Side-chain edits in a nanobody designed against the bacterial ribonuclease VapC

The target, VapC: MYLLDTNVISETRQANRADGNVRAWLNTIDPAEMYTSAIVMMELERGVLGMERKDGQQGGILRRWLEEVVKPTFKDRILPIDETTAEICARLHIPDKSPENDAWIAATAKQHGLTLATRNIKDFDHSGVKLINPFETV

The starting nanobody: DVQLVESGGGLVQPGGSLRLSCAASGFALSSYNSGWFRQAPGKEREFIGAIDRIDDSTFYAVSVKGRFTISRDNSKNTLYLQMNSLRPEDTAVYYCAAAHLPMENEKFYKYWGQGTLVTVSS

The two are predicted to dock like this:
Amino acid sequence: MYLLDTNVISETRQANRADGNVRAWLNTIDPAEMYTSAIVMMELERGVLGMERKDGQQGGILRRWLEEVVKPTFKDRILPIDETTAEICARLHIPDKSPENDAWIAATAKQHGLTLATRNIKDFDHSGVKLINPFETV
Amino acid sequence: DVQLVESGGGLVQPGGSLRLSCAASGFALSSYNSGWFRQAPGKEREFIGAIDRIDDSTFYAVSVKGRFTISRDNSKNTLYLQMNSLRPEDTAVYYCAAAHLPMENEKFYKYWGQGTLVTVSS
């Protein structure tokens, strides 16, 4: 079972132009086993809001994708932050502080025993979370 | 009351052409990505192709690329499959399906039609 990071979900926006390895990976998994986090949803919303301000037409396309593709695809599988998440996240900042959003995402994956799917495995490899990079050949 | 209904199947000779229709009701087809699958006798259901709801871009399985074309008419709430240069190997029950994320993996598709039979035989 997997927790999908922001960069993996963003790659699915134009499925016909998605990275070939990401598409192949998605074609092998059960979507009922795909999760994401509230922090990932915040990052996606922030990106859409930024594009809406910059370019209203392109922003509208991204808004429709977020509301009509991403949210329904992950319905009931967007994991919240709670006290257990916070305890795990805090440990990721000791001894050295981590990028804040990455730490929350890794903590969510660890809390639920999920494999974190991300392009940037180096950003998480010290966290003790199980990792896969769908952009690389398996 | 979401429903997809395929039509246009039948008997056609090798090298012939056939156009399948998929009428959607209970939802707007423009709100979903949609595509076509087929199942030959004794075989697993296979992906044919899909069309993106936003920009109408299409992608196809290698076995049908260049011969089959997917299109959509949002005013009629209908998806189409134009099949050209038909071969006996194209004999199957053809299904339309709708998904939020249109993968080749059928598990991503939420709504399915009942299917229409296409037979390619001399």
């Amino acid at each position: 079972m997997y927790l999908l990071d922001t960069n993996v979900i963003s790659e699915t926006r134009q499925a016909n132009r998605a990275d070939g390895n990401v598409r192949a990976w998605l074609n092998t998994i059960d979507p009922a086993e795909m999760y994401t986090s509230a922090i990932v949803m915040m990052e996606l919303e922030r990106g859409v809001l930024g594009m809406e301000r910059k370019d209203g037409q392109q922003g509208g396309i991204l808004r429709r994708w977020l509301e009509e593709v991403v949210k329904p695809t992950f319905k009931d599988r967007i994991l919240p932050i709670d006290e257990t998440t916070a305890e795990i996240c805090a440990r990721l900042h000791i001894p050295d502080k981590s990028p804040e959003n990455d730490a929350w995402i890794a903590a969510t994956a660890k809390q639920h025993g999920l494999t974190l799917a991300t392009r940037n495995i180096k950003d998480f490899d010290h966290s003790g979370v199980k990792l896969i990079n769908p952009f690389e050949t398996v | 009351d979401v429903q997809l209904v395929e039509s246009g199947g039948g008997l056609v000779q090798p090298g012939g052409s056939l156009r399948l229709s998929c009428a959607a009701s209970g939802f707007a087809l423009s709100s979903y990505n949609s595509g076509w699958f087929r199942q030959a006798p004794g075989k697993e259901r296979e992906f044919i192709g899909a069309i993106d709801r936003i920009d109408d871009s299409t992608f196809y399985a290698v076995s049908v690329k260049g011969r089959f074309t997917i299109s959509r008419d949002n005013s009629k709430n209908t998806l189409y499959l134009q099949m050209n240069s038909l071969r006996p190997e194209d004999t199957a029950v053809y299904y339309c399906a709708a998904a939020h994320l249109p993968m080749e993996n059928e598990k991503f598709y939420k709504y399915w039609g009942q299917g229409t039979l296409v037979t390619v035989s001399s």

The site was mostly helical. Binder CDR3 lay along target Arg23 to Met34 and reached across to target Glu68 and Pro72, while CDR2 sat by target Asn16, Arg64 and Glu68. Numbering is sequential along each chain and follows no antibody scheme. Every structure and binding outcome here was computed, and none was measured. Each variant was compared with the parent sequence, meaning the best design up to that point.

The edit p.Lys107Phe replaced a CDR3 lysine that formed a salt bridge with target Asp30 and rested against Pro31. This variant was predicted to bind far less tightly than the parent sequence. It could not be placed reliably on the target, so its contacts were unknown, but losing the charge that paired with Asp30 was a plausible cause.

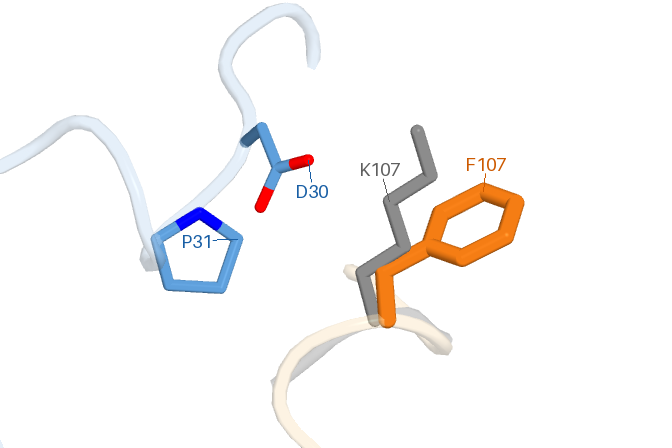
The p.Lys107Phe variant is laid onto the earlier design's pose beside target Asp30 and Pro31, with the old side chain gray, the new one orange and target residues blue. Throughout, dashed lines are the polar contacts of just the one model drawn; the text counts only contacts that most of the models share.

Next door, p.Phe108Met replaced a ring that lay against target Pro31 and Met34. With methionine in place, predicted affinity was lower. The new side chain kept Pro31 but lost Met34, and contacts shifted elsewhere. A flexible chain probably covered this nonpolar patch less well than a flat ring.

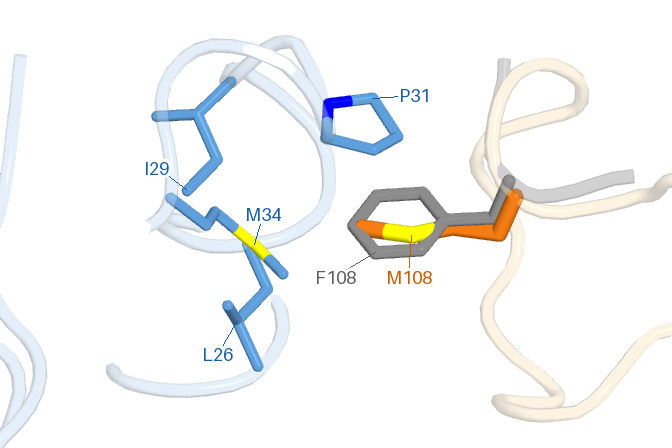
The p.Phe108Met edit is shown with target Leu26, Ile29, Pro31 and Met34.

The edit p.Phe108Tyr added a hydroxyl to that same ring on target Pro31 and Met34. Carrying it, the binder improved in modelled binding, and this became the parent sequence. Tyrosine kept both contacts, reached target Leu26 and hydrogen-bonded to its backbone, which likely explained the gain. Binder Arg53 also no longer held its charge close to target Arg64.

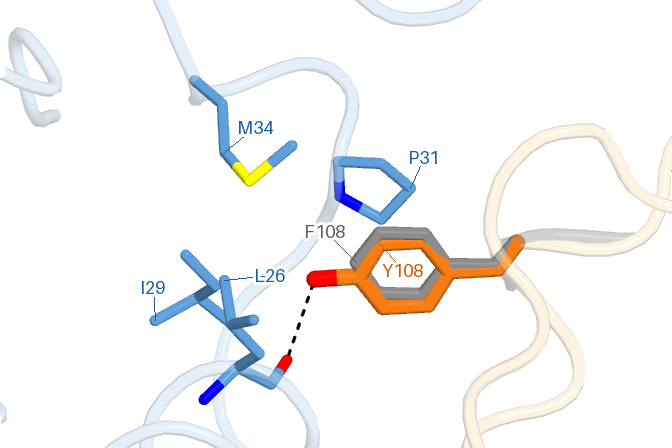
The p.Phe108Tyr edit is shown with target Leu26, Ile29, Pro31 and Met34.

In CDR2, p.Arg53Gln replaced an arginine that lay against target Glu68, formed a salt bridge with it and hydrogen-bonded to the Arg64 backbone. The variant was predicted to bind more tightly, so Gln53 joined Tyr108 in the parent sequence. Glutamine made just a hydrogen bond to Glu68. Perhaps a bulky cation near Arg64 had cost more than its salt bridge returned, though the contacts alone did not establish that.

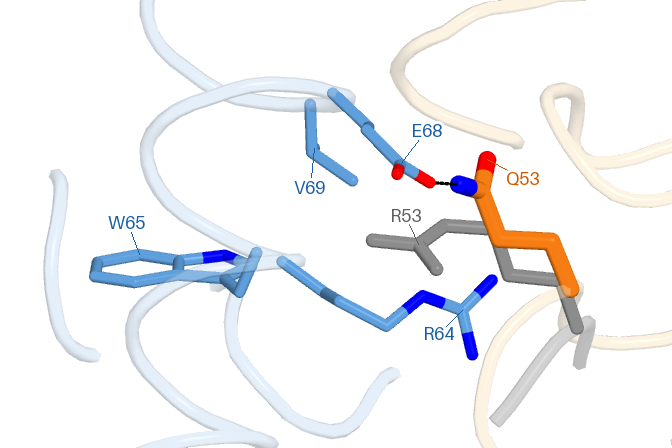
The p.Arg53Gln edit appears beside target Arg64, Trp65, Glu68 and Val69.

In CDR1, p.Ser34Met changed a serine that had no consistent contact with the target. Computed affinity stayed about the same, and the edit was not kept. Methionine found no steady partner either, which probably explained the indifference, although binder Leu101 lost contact with target Val69.

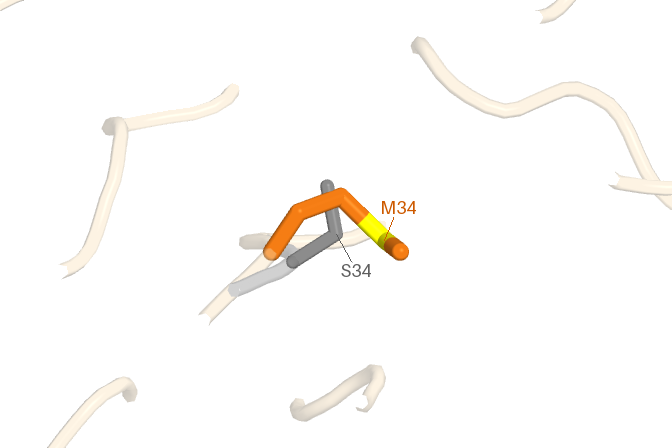
The binder's p.Ser34Met edit is shown with no target residue near enough to draw.

The edit p.Glu104Asp shortened a CDR3 residue that leaned on target Asn27 and hydrogen-bonded to it through its own backbone. Predicted binding was impaired. Aspartate kept those contacts and even added a salt bridge with target Arg23, but binder Leu101 came off target Thr12 and Val69, and binder Met103 came off Asn27. The new ion pair apparently did not repay the lost packing.

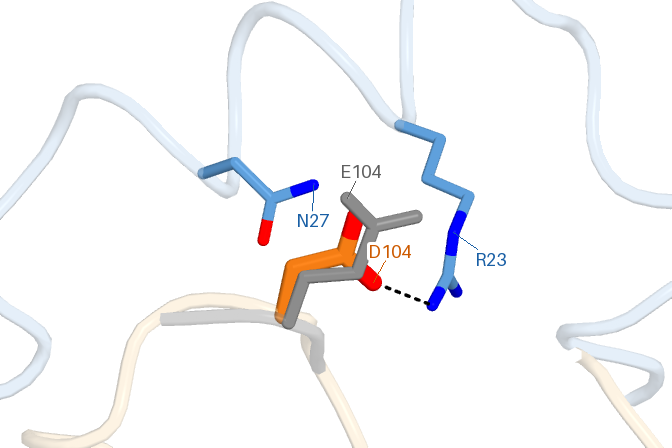
The p.Glu104Asp edit appears with target Arg23 and Asn27.

The edit p.Met103Val replaced a CDR3 methionine that stretched across target Arg23, Leu26 and Asn27. This variant was expected to bind far less tightly than the parent sequence. Valine reached only Leu26, while binder Tyr108 lost its packing against that residue and binder Leu101 lost target Val69. A short, branched side chain seemed unable to span this face of the helix.

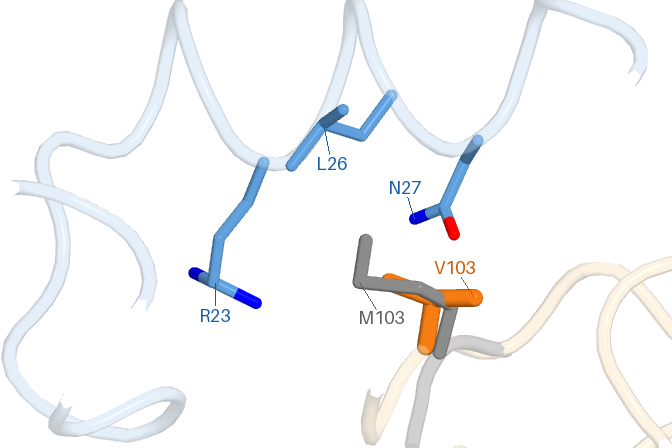
The p.Met103Val edit is shown against target Arg23, Leu26 and Asn27.

Further along CDR3, p.Asn105Phe removed an asparagine that hydrogen-bonded to the backbone of target Asn27 and Ile29. It also rested on Asn27 and bonded to it through its own backbone. Once phenylalanine was there, modelled affinity was much lower. The ring touched target Arg23, Leu26 and Asn27, but the position's hydrogen bonds were gone, and binder Leu101 and Met103 lost some packing. New contacts here and elsewhere apparently could not replace that polar network.

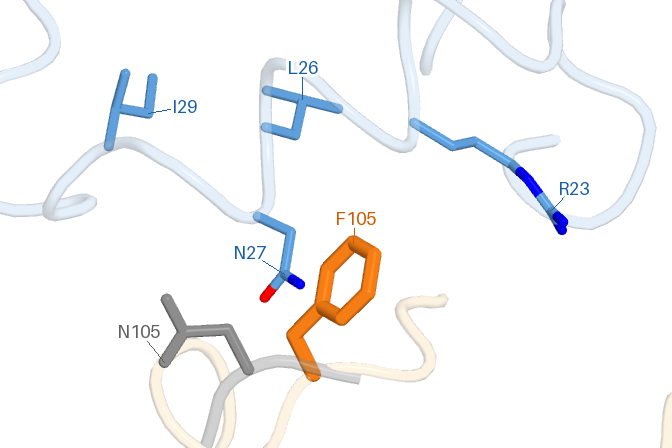
The p.Asn105Phe edit appears with target Arg23, Leu26, Asn27 and Ile29.

The edit p.Leu101Trp enlarged a CDR3 residue seated against target Thr12, Val69 and Thr73. With it, the binder was impaired in predicted binding. Tryptophan kept those partners and added target Leu26, Met34 and Phe74, so the contacts did not explain the decline. Crowding by the large ring was one possibility.

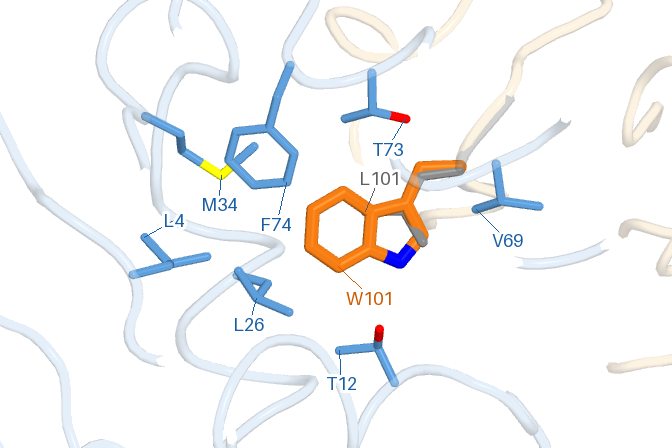
The p.Leu101Trp edit is shown among target Leu4, Thr12, Leu26, Met34, Val69, Thr73 and Phe74.

Back in CDR2, p.Asp55Gln replaced an aspartate that only grazed target Gln14. The variant was predicted to bind about as tightly as the parent sequence, which was retained. Both the glutamine and binder Ile54 now met target Ile61, but these contacts seemed to add little.

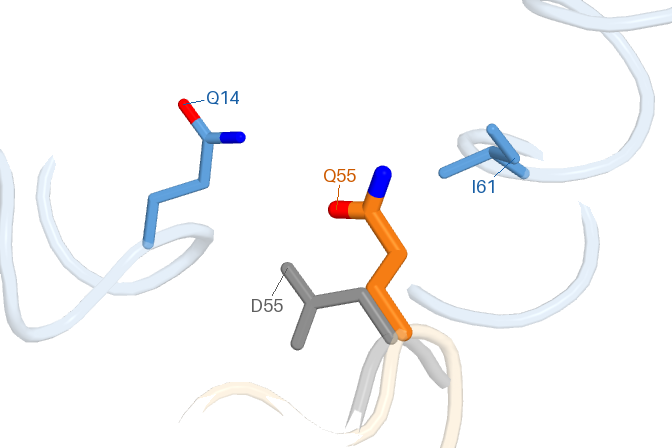
The p.Asp55Gln edit appears with target Gln14 and Ile61.

The edit p.Tyr108Trp replaced the tyrosine that covered target Leu26, Pro31 and Met34 and bonded to the Leu26 backbone. With tryptophan there, computed affinity fell sharply. The new ring kept those contacts and added a hydrogen bond to the target Ile29 backbone. However, binder Leu101, Met103 and Lys107 lost their packing against target Thr73, Arg23 and Pro31, respectively. The larger ring probably fitted only by displacing its neighbours in the loop.

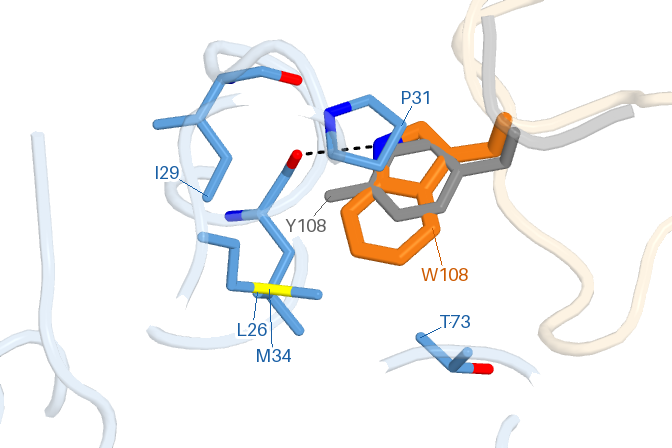
The p.Tyr108Trp edit is shown with target Leu26, Ile29, Pro31, Met34 and Thr73.

The edit p.Gln53Leu put a nonpolar side chain where glutamine had hydrogen-bonded to target Glu68. Modelled binding was essentially unchanged, and glutamine stayed. Leucine lay against Glu68, and its backbone bonded to target Arg64, suggesting that the glutamine's hydrogen bond was replaceable.

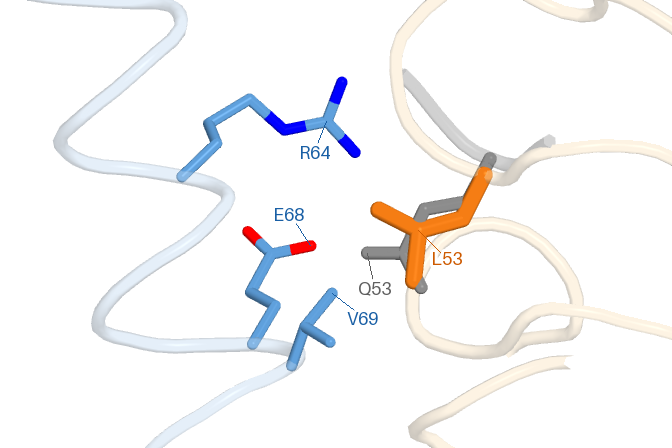
The p.Gln53Leu edit appears beside target Arg64, Glu68 and Val69.

In CDR3, p.His100Leu replaced a histidine that sat against target Pro72 and hydrogen-bonded to the Glu68 backbone. This variant was predicted to bind much less tightly. Leucine kept Pro72 but could not make the bond, while binder Ile54 lost target Trp65 and binder Leu101 lost target Val69. The histidine probably helped hold the binder in register along this helix.

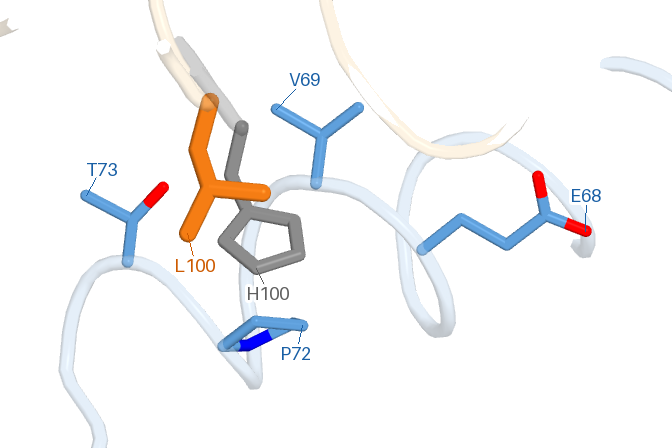
The p.His100Leu edit is shown with target Glu68, Val69, Pro72 and Thr73.

The edit p.Gln53Gly removed the CDR2 side chain that bonded to target Glu68. Expected affinity remained about the same, and the parent sequence stood. Glycine merely brushed target Arg64. Since glutamine, leucine and glycine fared alike, the earlier gain here most likely came from removing arginine.

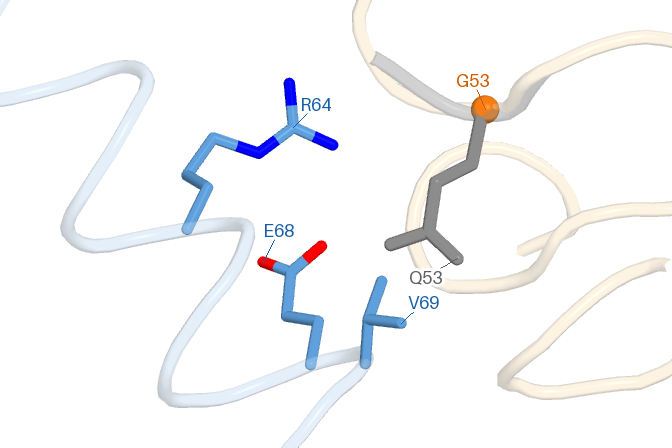
The p.Gln53Gly edit appears beside target Arg64, Glu68 and Val69.

The edit p.Met103Gln put a polar side chain of similar length in place of the methionine on target Arg23, Leu26 and Asn27. Carrying it, the binder was impaired in predicted binding. Glutamine kept only Leu26, and binder Leu101 lost target Val69. Taken with the larger drop for valine, this suggested that both reach and nonpolar character mattered.

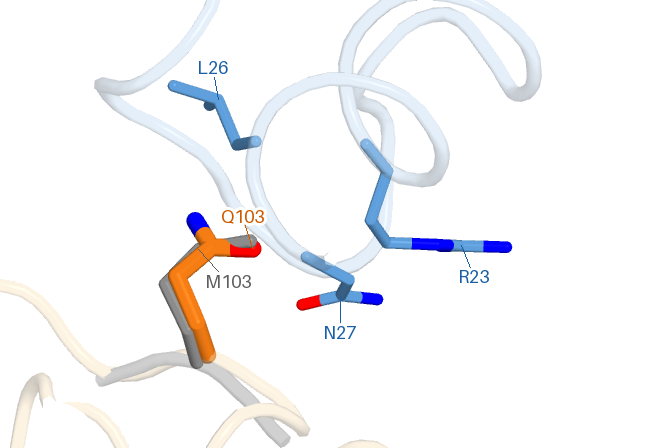
The p.Met103Gln edit is shown against target Arg23, Leu26 and Asn27.

The best design overall carried p.Arg53Gln and p.Phe108Tyr. It was predicted to bind far better than the starting nanobody, and its interface was modelled with confidence.

Its sequence: DVQLVESGGGLVQPGGSLRLSCAASGFALSSYNSGWFRQAPGKEREFIGAIDQIDDSTFYAVSVKGRFTISRDNSKNTLYLQMNSLRPEDTAVYYCAAAHLPMENEKYYKYWGQGTLVTVSS

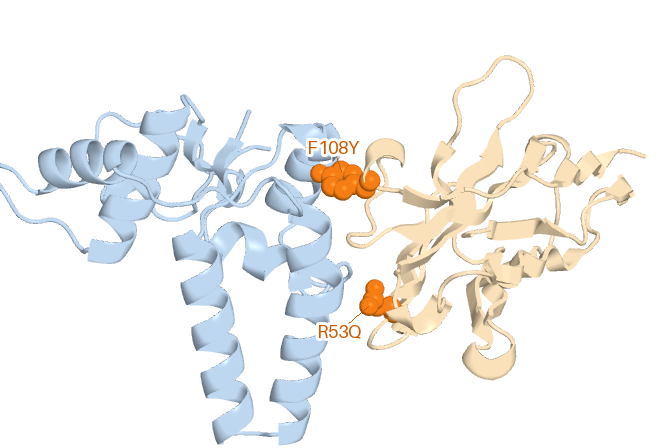
The whole final complex shows the target in pale blue and the binder in pale orange, with the side chains from p.Arg53Gln and p.Phe108Tyr as orange spheres.

Against this face of VapC, the predictions favored an interface carried by CDR3, with polar side chains bonded to the target's backbone. Binder His100 served target Glu68, Asn105 served target Asn27 and Ile29, and Tyr108 served target Leu26 while its ring covered Pro31 and Met34. Around them, the models preferred a medium-sized nonpolar leucine at binder position 101, a long nonpolar methionine at 103, glutamate over aspartate at 104, and a positive lysine at 107 facing target Asp30. Binder position 53 did better with any of the uncharged residues tried than with arginine, and binder positions 34 and 55 tolerated the one edit each received.

The predictions argued against trading the polar anchors for hydrophobic residues, shortening position 103 or making it polar, giving up the ring at 108, and putting tryptophan at 101 or 108. They favored side chains that fitted while leaving the rest of CDR3 seated, since extra contacts at one position often came with weaker predicted binding overall.